Student: The target is an AMP-binding enzyme C-terminal domain-containing protein from Bacteroidota: MLDRISGLADSLIVNLEKKDGSDIMPLFVVIEDKAIFESISETIKQKLKEECSPRHVPDEIINVAEIPYTLSGKKMEVPVKKALMGLDVSKHMNRDASRNPHAMDVFVELAGKI

The starting nanobody, numbered sequentially, is: EVQLVESGGGLVQPGGSLRLSCAASGFTFSSYAMAWFRQAPGKEREFVAESFSDDLTRYGASVVGRFTMSRDDSKNTVYLQMNSLRAEDTAVYYCAARPRSSKTKEYDYWGQGTLVTVSS

Tutor: Every structure and binding effect here is computed by a predictive model, not measured.

Student: In the first trial, should the binder's p.Lys105Arg variant bind worse than the starting design?

Tutor: Yes, it is predicted to bind worse. In CDR3, Lys105 lies against target Lys113 and Ile114 and hydrogen-bonds to the latter's backbone. Arginine keeps the charge, but the variant cannot be placed reliably, so the cause is unclear. The start remains the incumbent, our best so far.

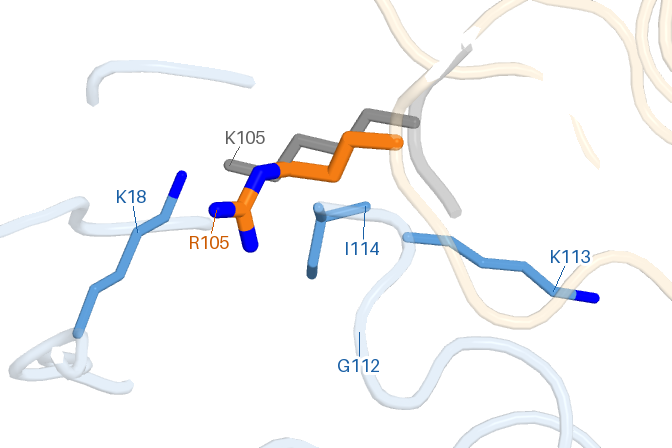
Replacement p.Lys105Arg near target Lys18, Lys113 and Ile114, with the old side chain gray, the new one orange and target residues blue. Throughout, dashed lines are the polar contacts of just the one model drawn; a bond that most other predictions lack is treated as absent in the text.

Student: With p.Arg100Tyr/p.Lys105Arg, would the modelled complex be more or less stable?

Tutor: More stable, and this becomes the incumbent. Tyr100 keeps the backbone hydrogen bond to target Lys113, while Arg105 gains a salt bridge to target Asp20. Removing a positive charge near lysine may help, but Tyr100 is untested alone, so the credit belongs to the pair.

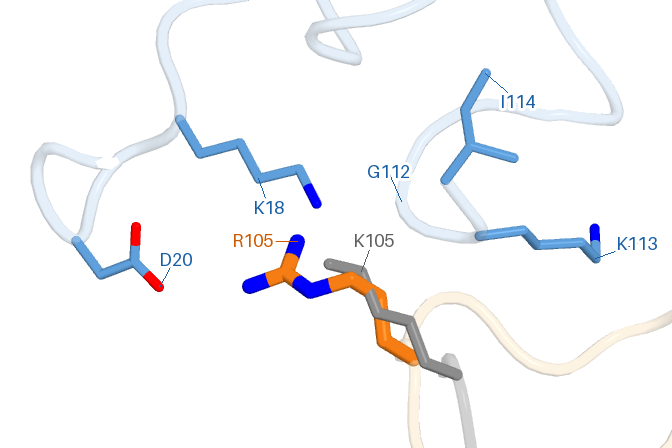
Replacement p.Lys105Arg with target Lys18, Asp20, Lys113 and Ile114.

Student: Does p.Phe52Tyr raise, lower or preserve predicted binding?

Tutor: It lowers it. Either ring at this CDR2 position rests against target Leu110 and Lys113, but the binder's Arg58 loses contact with target Ile114, and its Lys103 loses a hydrogen bond. The added hydroxyl may be awkward beside the nonpolar leucine.

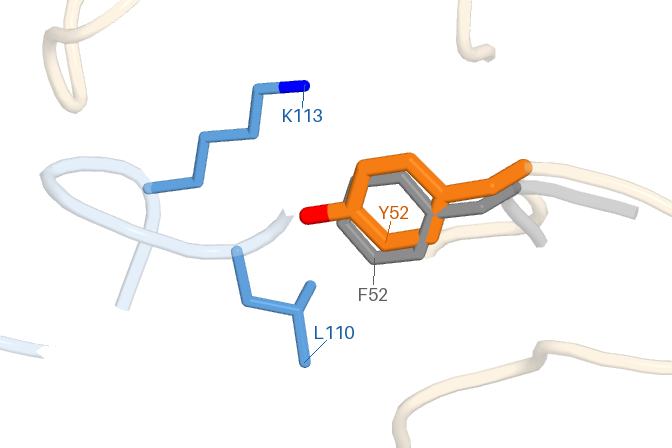
Replacement p.Phe52Tyr beside target Leu110 and Lys113.

Student: Would ordering p.Asp54Gln/p.Arg105Lys give me a better binder?

Tutor: No, the prediction is far worse, with no dependable binding arrangement. Binder Asp54 has no lasting target contact, whereas Arg105 pairs with target Asp20. That makes the lysine a suspect, though the replacements are not separated.

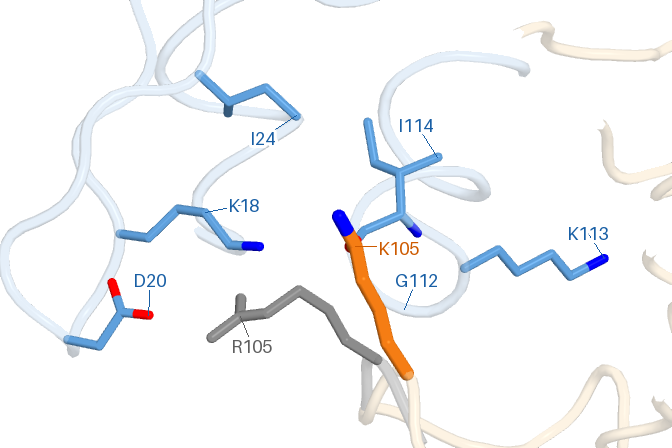
Replacement p.Arg105Lys near target Lys18, Asp20 and Ile114.

Student: Should p.Thr57Trp bind worse than the incumbent?

Tutor: No, it is expected to bind better, and we keep it. Thr57 in CDR2 offers only a backbone hydrogen bond with target Asn63. Tryptophan retains that and spreads against target Lys34, Phe37 and Asn63. Its broad ring probably covers surface that threonine cannot reach.

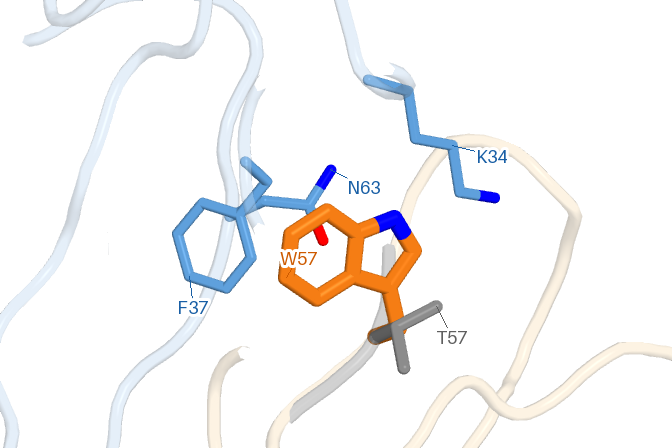
Replacement p.Thr57Trp with target Lys34, Phe37 and Asn63.

Student: Would p.Ser53Asn make the complex more or less stable?

Tutor: About equally stable in the model. Neither small polar residue engages the target consistently from this CDR2 position, and the incumbent stays.

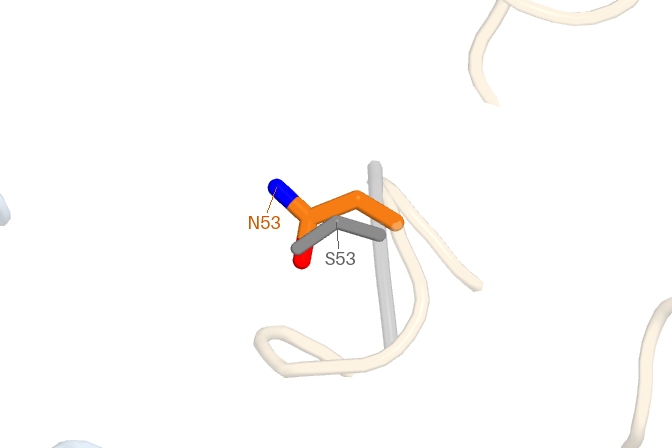
Replacement p.Ser53Asn, with no target residue close enough to draw.

Student: What does p.Ser102Tyr do to predicted binding?

Tutor: It lowers it. Serine and tyrosine both merely graze target Lys113, so the larger ring finds no useful surface. Binder Thr104 gains a backbone hydrogen bond with target Gly112, and the contacts leave the decline unexplained.

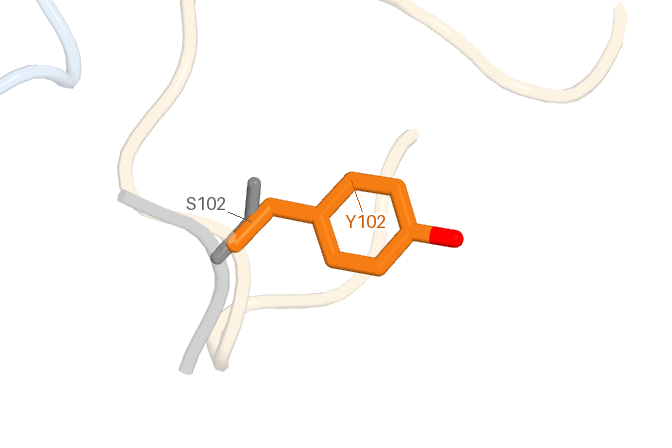
Replacement p.Ser102Tyr, with no target residue near enough to show.

Student: Would p.Arg105Trp be a better binder to order?

Tutor: No, it is predicted to be far worse. Arg105 lies along target Lys18, Lys113 and Ile114, while the tryptophan variant has no trustworthy placement. A rigid, uncharged ring may be a poor substitute for a flexible side chain that can reach nearby acidic groups.

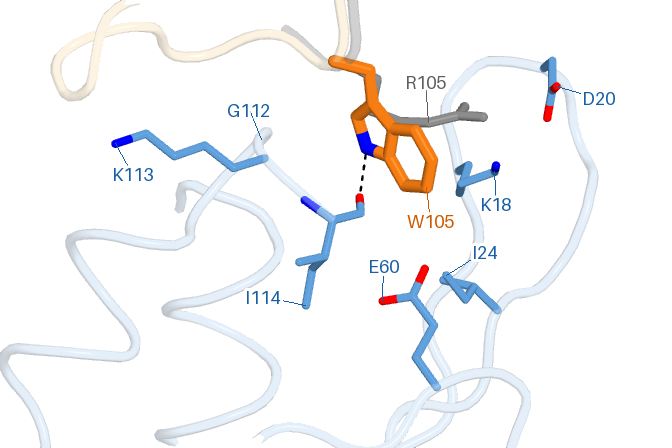
Replacement p.Arg105Trp among target Lys18, Asp20, Glu60, Lys113 and Ile114.

Student: Should p.Ser53Asn/p.Arg98Ser bind worse than the incumbent?

Tutor: No, it should bind better by the prediction, and both replacements carry forward. Binder position 53 still contacts nothing steadily, and Ser98 gives up arginine's packing and hydrogen bond with target Lys113. However, binder Arg58 now bonds to that lysine's backbone, and Arg105 leaves target Lys18 and pairs with target Glu60. Since Asn53 alone is neutral, Ser98 is the likelier contributor, perhaps by letting the other arginines settle.

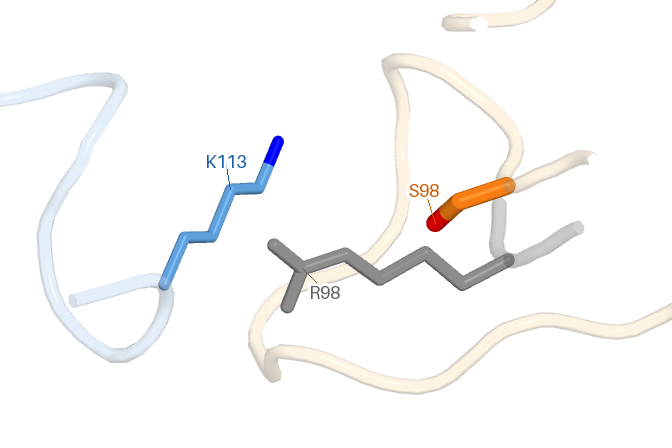
Replacement p.Arg98Ser beside target Lys113.

Student: With p.Asp54Arg, would the complex be more or less stable?

Tutor: Its computed stability is about the same. Aspartate has no steady partner, and arginine only brushes target Lys34. Despite a few new contacts elsewhere, reversing this peripheral charge makes little difference, so we retain Asp54.

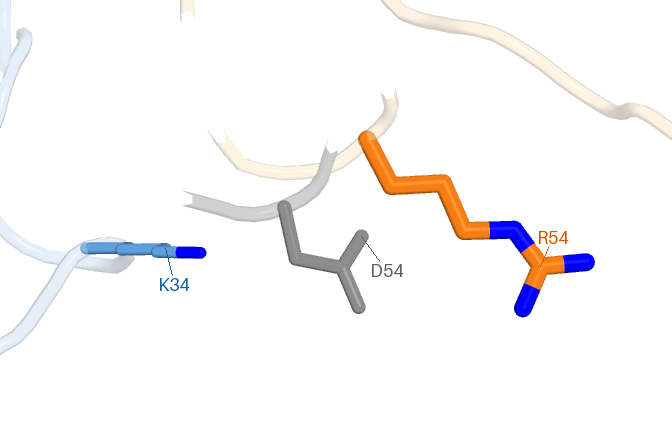
Replacement p.Asp54Arg near target Lys34.

Student: Does p.Tyr59Trp raise, lower or preserve binding?

Tutor: The model says it lowers it. Like tyrosine, tryptophan meets target Phe37 and shares a backbone hydrogen bond with target Ile61. It adds packing against Ile61, but binder Trp57 loses its contact with Phe37. Two bulky rings may crowd this patch.

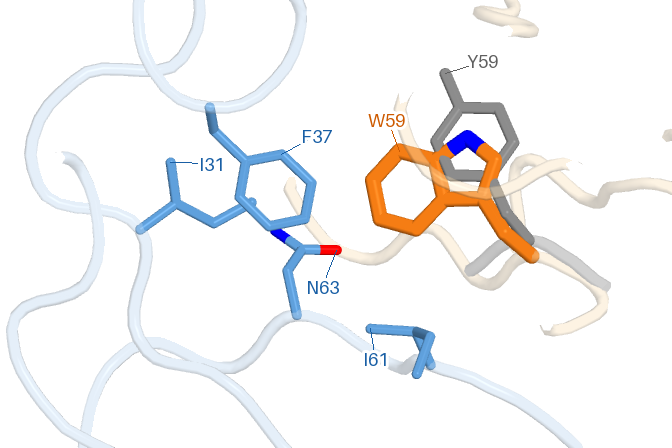
Replacement p.Tyr59Trp with target Ile31, Phe37, Ile61 and Asn63.

Student: Would ordering p.Asp54Asn/p.Ser102Ile improve on what I have?

Tutor: No, expect a worse binder. Position 54 stays clear of the target, and Ile102 keeps serine's backbone hydrogen bond to target Lys113. The salt bridge from binder Arg105 to target Glu60 disappears, which may explain the decline, but neither replacement can be singled out.

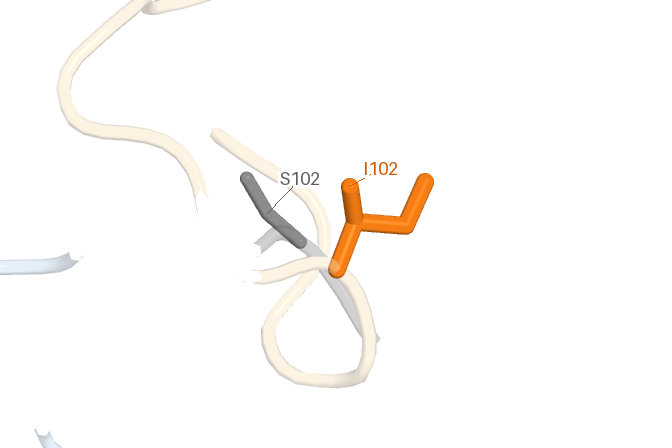
Replacement p.Ser102Ile, with no target residue within drawing range.

Student: Should p.Tyr59Ala bind worse than the incumbent?

Tutor: No, it is predicted to bind about the same, and Tyr59 stays. Alanine loses the packing against target Phe37 but keeps the backbone bond with target Ile61, suggesting that the ring is dispensable. Binder Trp57 also lets go of target Lys34 and Phe37 while gaining a hydrogen bond to target Asn63, so losing Phe37 contact cannot by itself explain the Trp59 result.

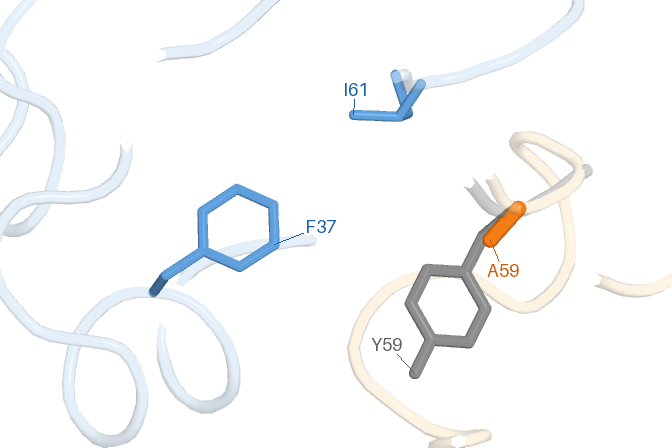
Replacement p.Tyr59Ala beside target Phe37 and Ile61.

Student: Would p.Asp55Ile make the complex more or less stable?

Tutor: More stable, as modelled, making it the new incumbent. This CDR2 position keeps its backbone hydrogen bond to target Asn63, and isoleucine adds contact with target Ala65. A nonpolar side chain plausibly suits alanine's methyl group better than a carboxylate does.

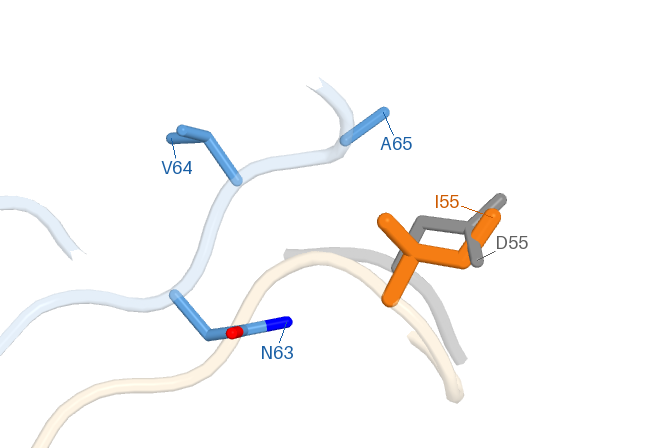
Replacement p.Asp55Ile with target Asn63, Val64 and Ala65.

Student: What happens to predicted binding with p.Tyr59Lys/p.Thr104Ile?

Tutor: It falls sharply, and no reliable complex emerges. Binder Tyr59 sits against target Phe37, while Thr104 only skims target Gly112 and Lys113. Since alanine is tolerated at 59, losing the ring seems an insufficient explanation. A charge in that nonpolar patch could be responsible, as could Ile104.

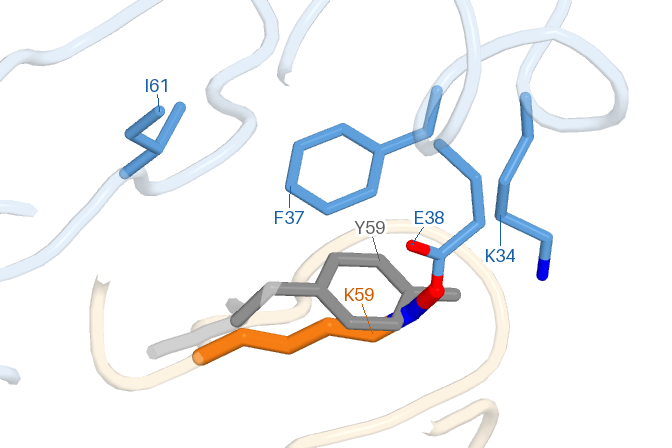
Replacement p.Tyr59Lys near target Lys34, Phe37, Glu38 and Ile61.

Student: Would ordering p.Trp57Leu/p.Arg105Lys give me a better binder?

Tutor: No, a far worse one is predicted, without a credible placement. Leucine offers less surface than Trp57 presents to target Lys34, Phe37 and Asn63. Lysine lacks the branched, hydrogen-bonding tip of Arg105, which pairs with target Glu60. Either loss could matter.

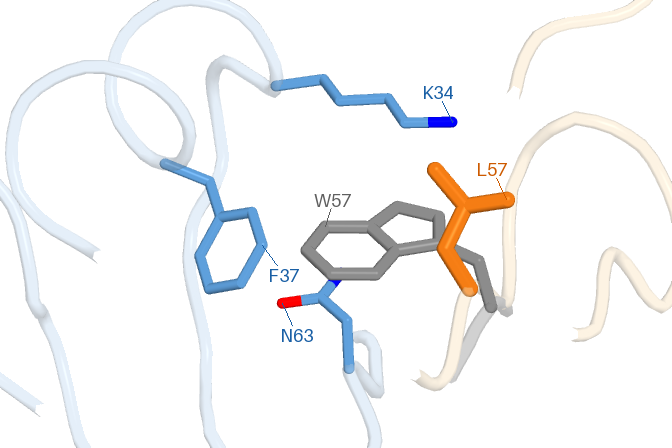
Replacement p.Trp57Leu laid onto the earlier design's pose, with target Lys34, Phe37 and Asn63.

Student: Should p.Leu56Ile/p.Arg58Lys bind worse than the incumbent?

Tutor: Yes, far worse in the prediction, and its position on the target is uncertain. Binder Leu56 nestles against target Val106 and Leu110. Arg58 bridges to target Glu60, lies against Ile62 and bonds to the Lys113 backbone. Both replacements preserve general chemistry, so shape may matter here, though their effects cannot be separated.

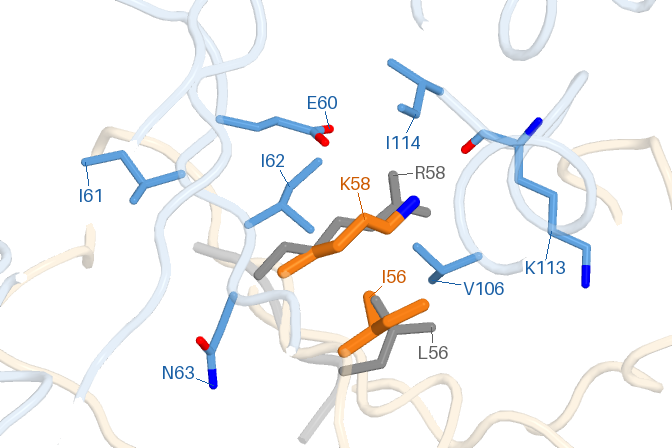
Replacements p.Leu56Ile/p.Arg58Lys with target Glu60, Ile62, Val106 and Lys113.

Student: Which design is best overall?

Tutor: The one carrying p.Ser53Asn/p.Asp55Ile/p.Thr57Trp/p.Arg98Ser/p.Arg100Tyr/p.Lys105Arg. It has a confidently modelled interface and is predicted to bind far better than the start.

Its sequence is: EVQLVESGGGLVQPGGSLRLSCAASGFTFSSYAMAWFRQAPGKEREFVAESFNDILWRYGASVVGRFTMSRDDSKNTVYLQMNSLRAEDTAVYYCAASPYSSKTREYDYWGQGTLVTVSS

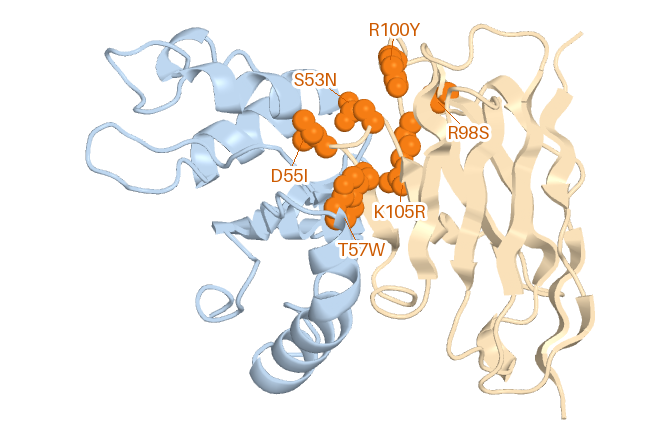
The whole final complex, with the target pale blue, the binder pale orange and side chains that differ from the start as orange spheres.

Student: What does this target want from a binder?

Tutor: The predictions favor a backbone running along the target's Asp59 to Asn63, held by hydrogen bonds from binder positions 55, 57, 59 and 61. Around it, they favor nonpolar side chains: Ile55 against target Ala65, Leu56 against target Val106 and Leu110, and a broad Trp57 over target Lys34 and Phe37. Binder position 59 accepts tyrosine or alanine.

Target Glu60 takes salt bridges from binder Arg58 and Arg105, although arginine at 105 is an improvement only alongside Tyr100. Near target Lys113, the predictions favor backbone hydrogen bonds from binder positions 100 and 102, and fewer positive charges at 98 and 100.

They argue against tyrosine at binder positions 52 and 102 and tryptophan at 59 and 105. Lysine at 58 or 59, or restored at 105, also calls for caution, though that evidence comes only from paired replacements.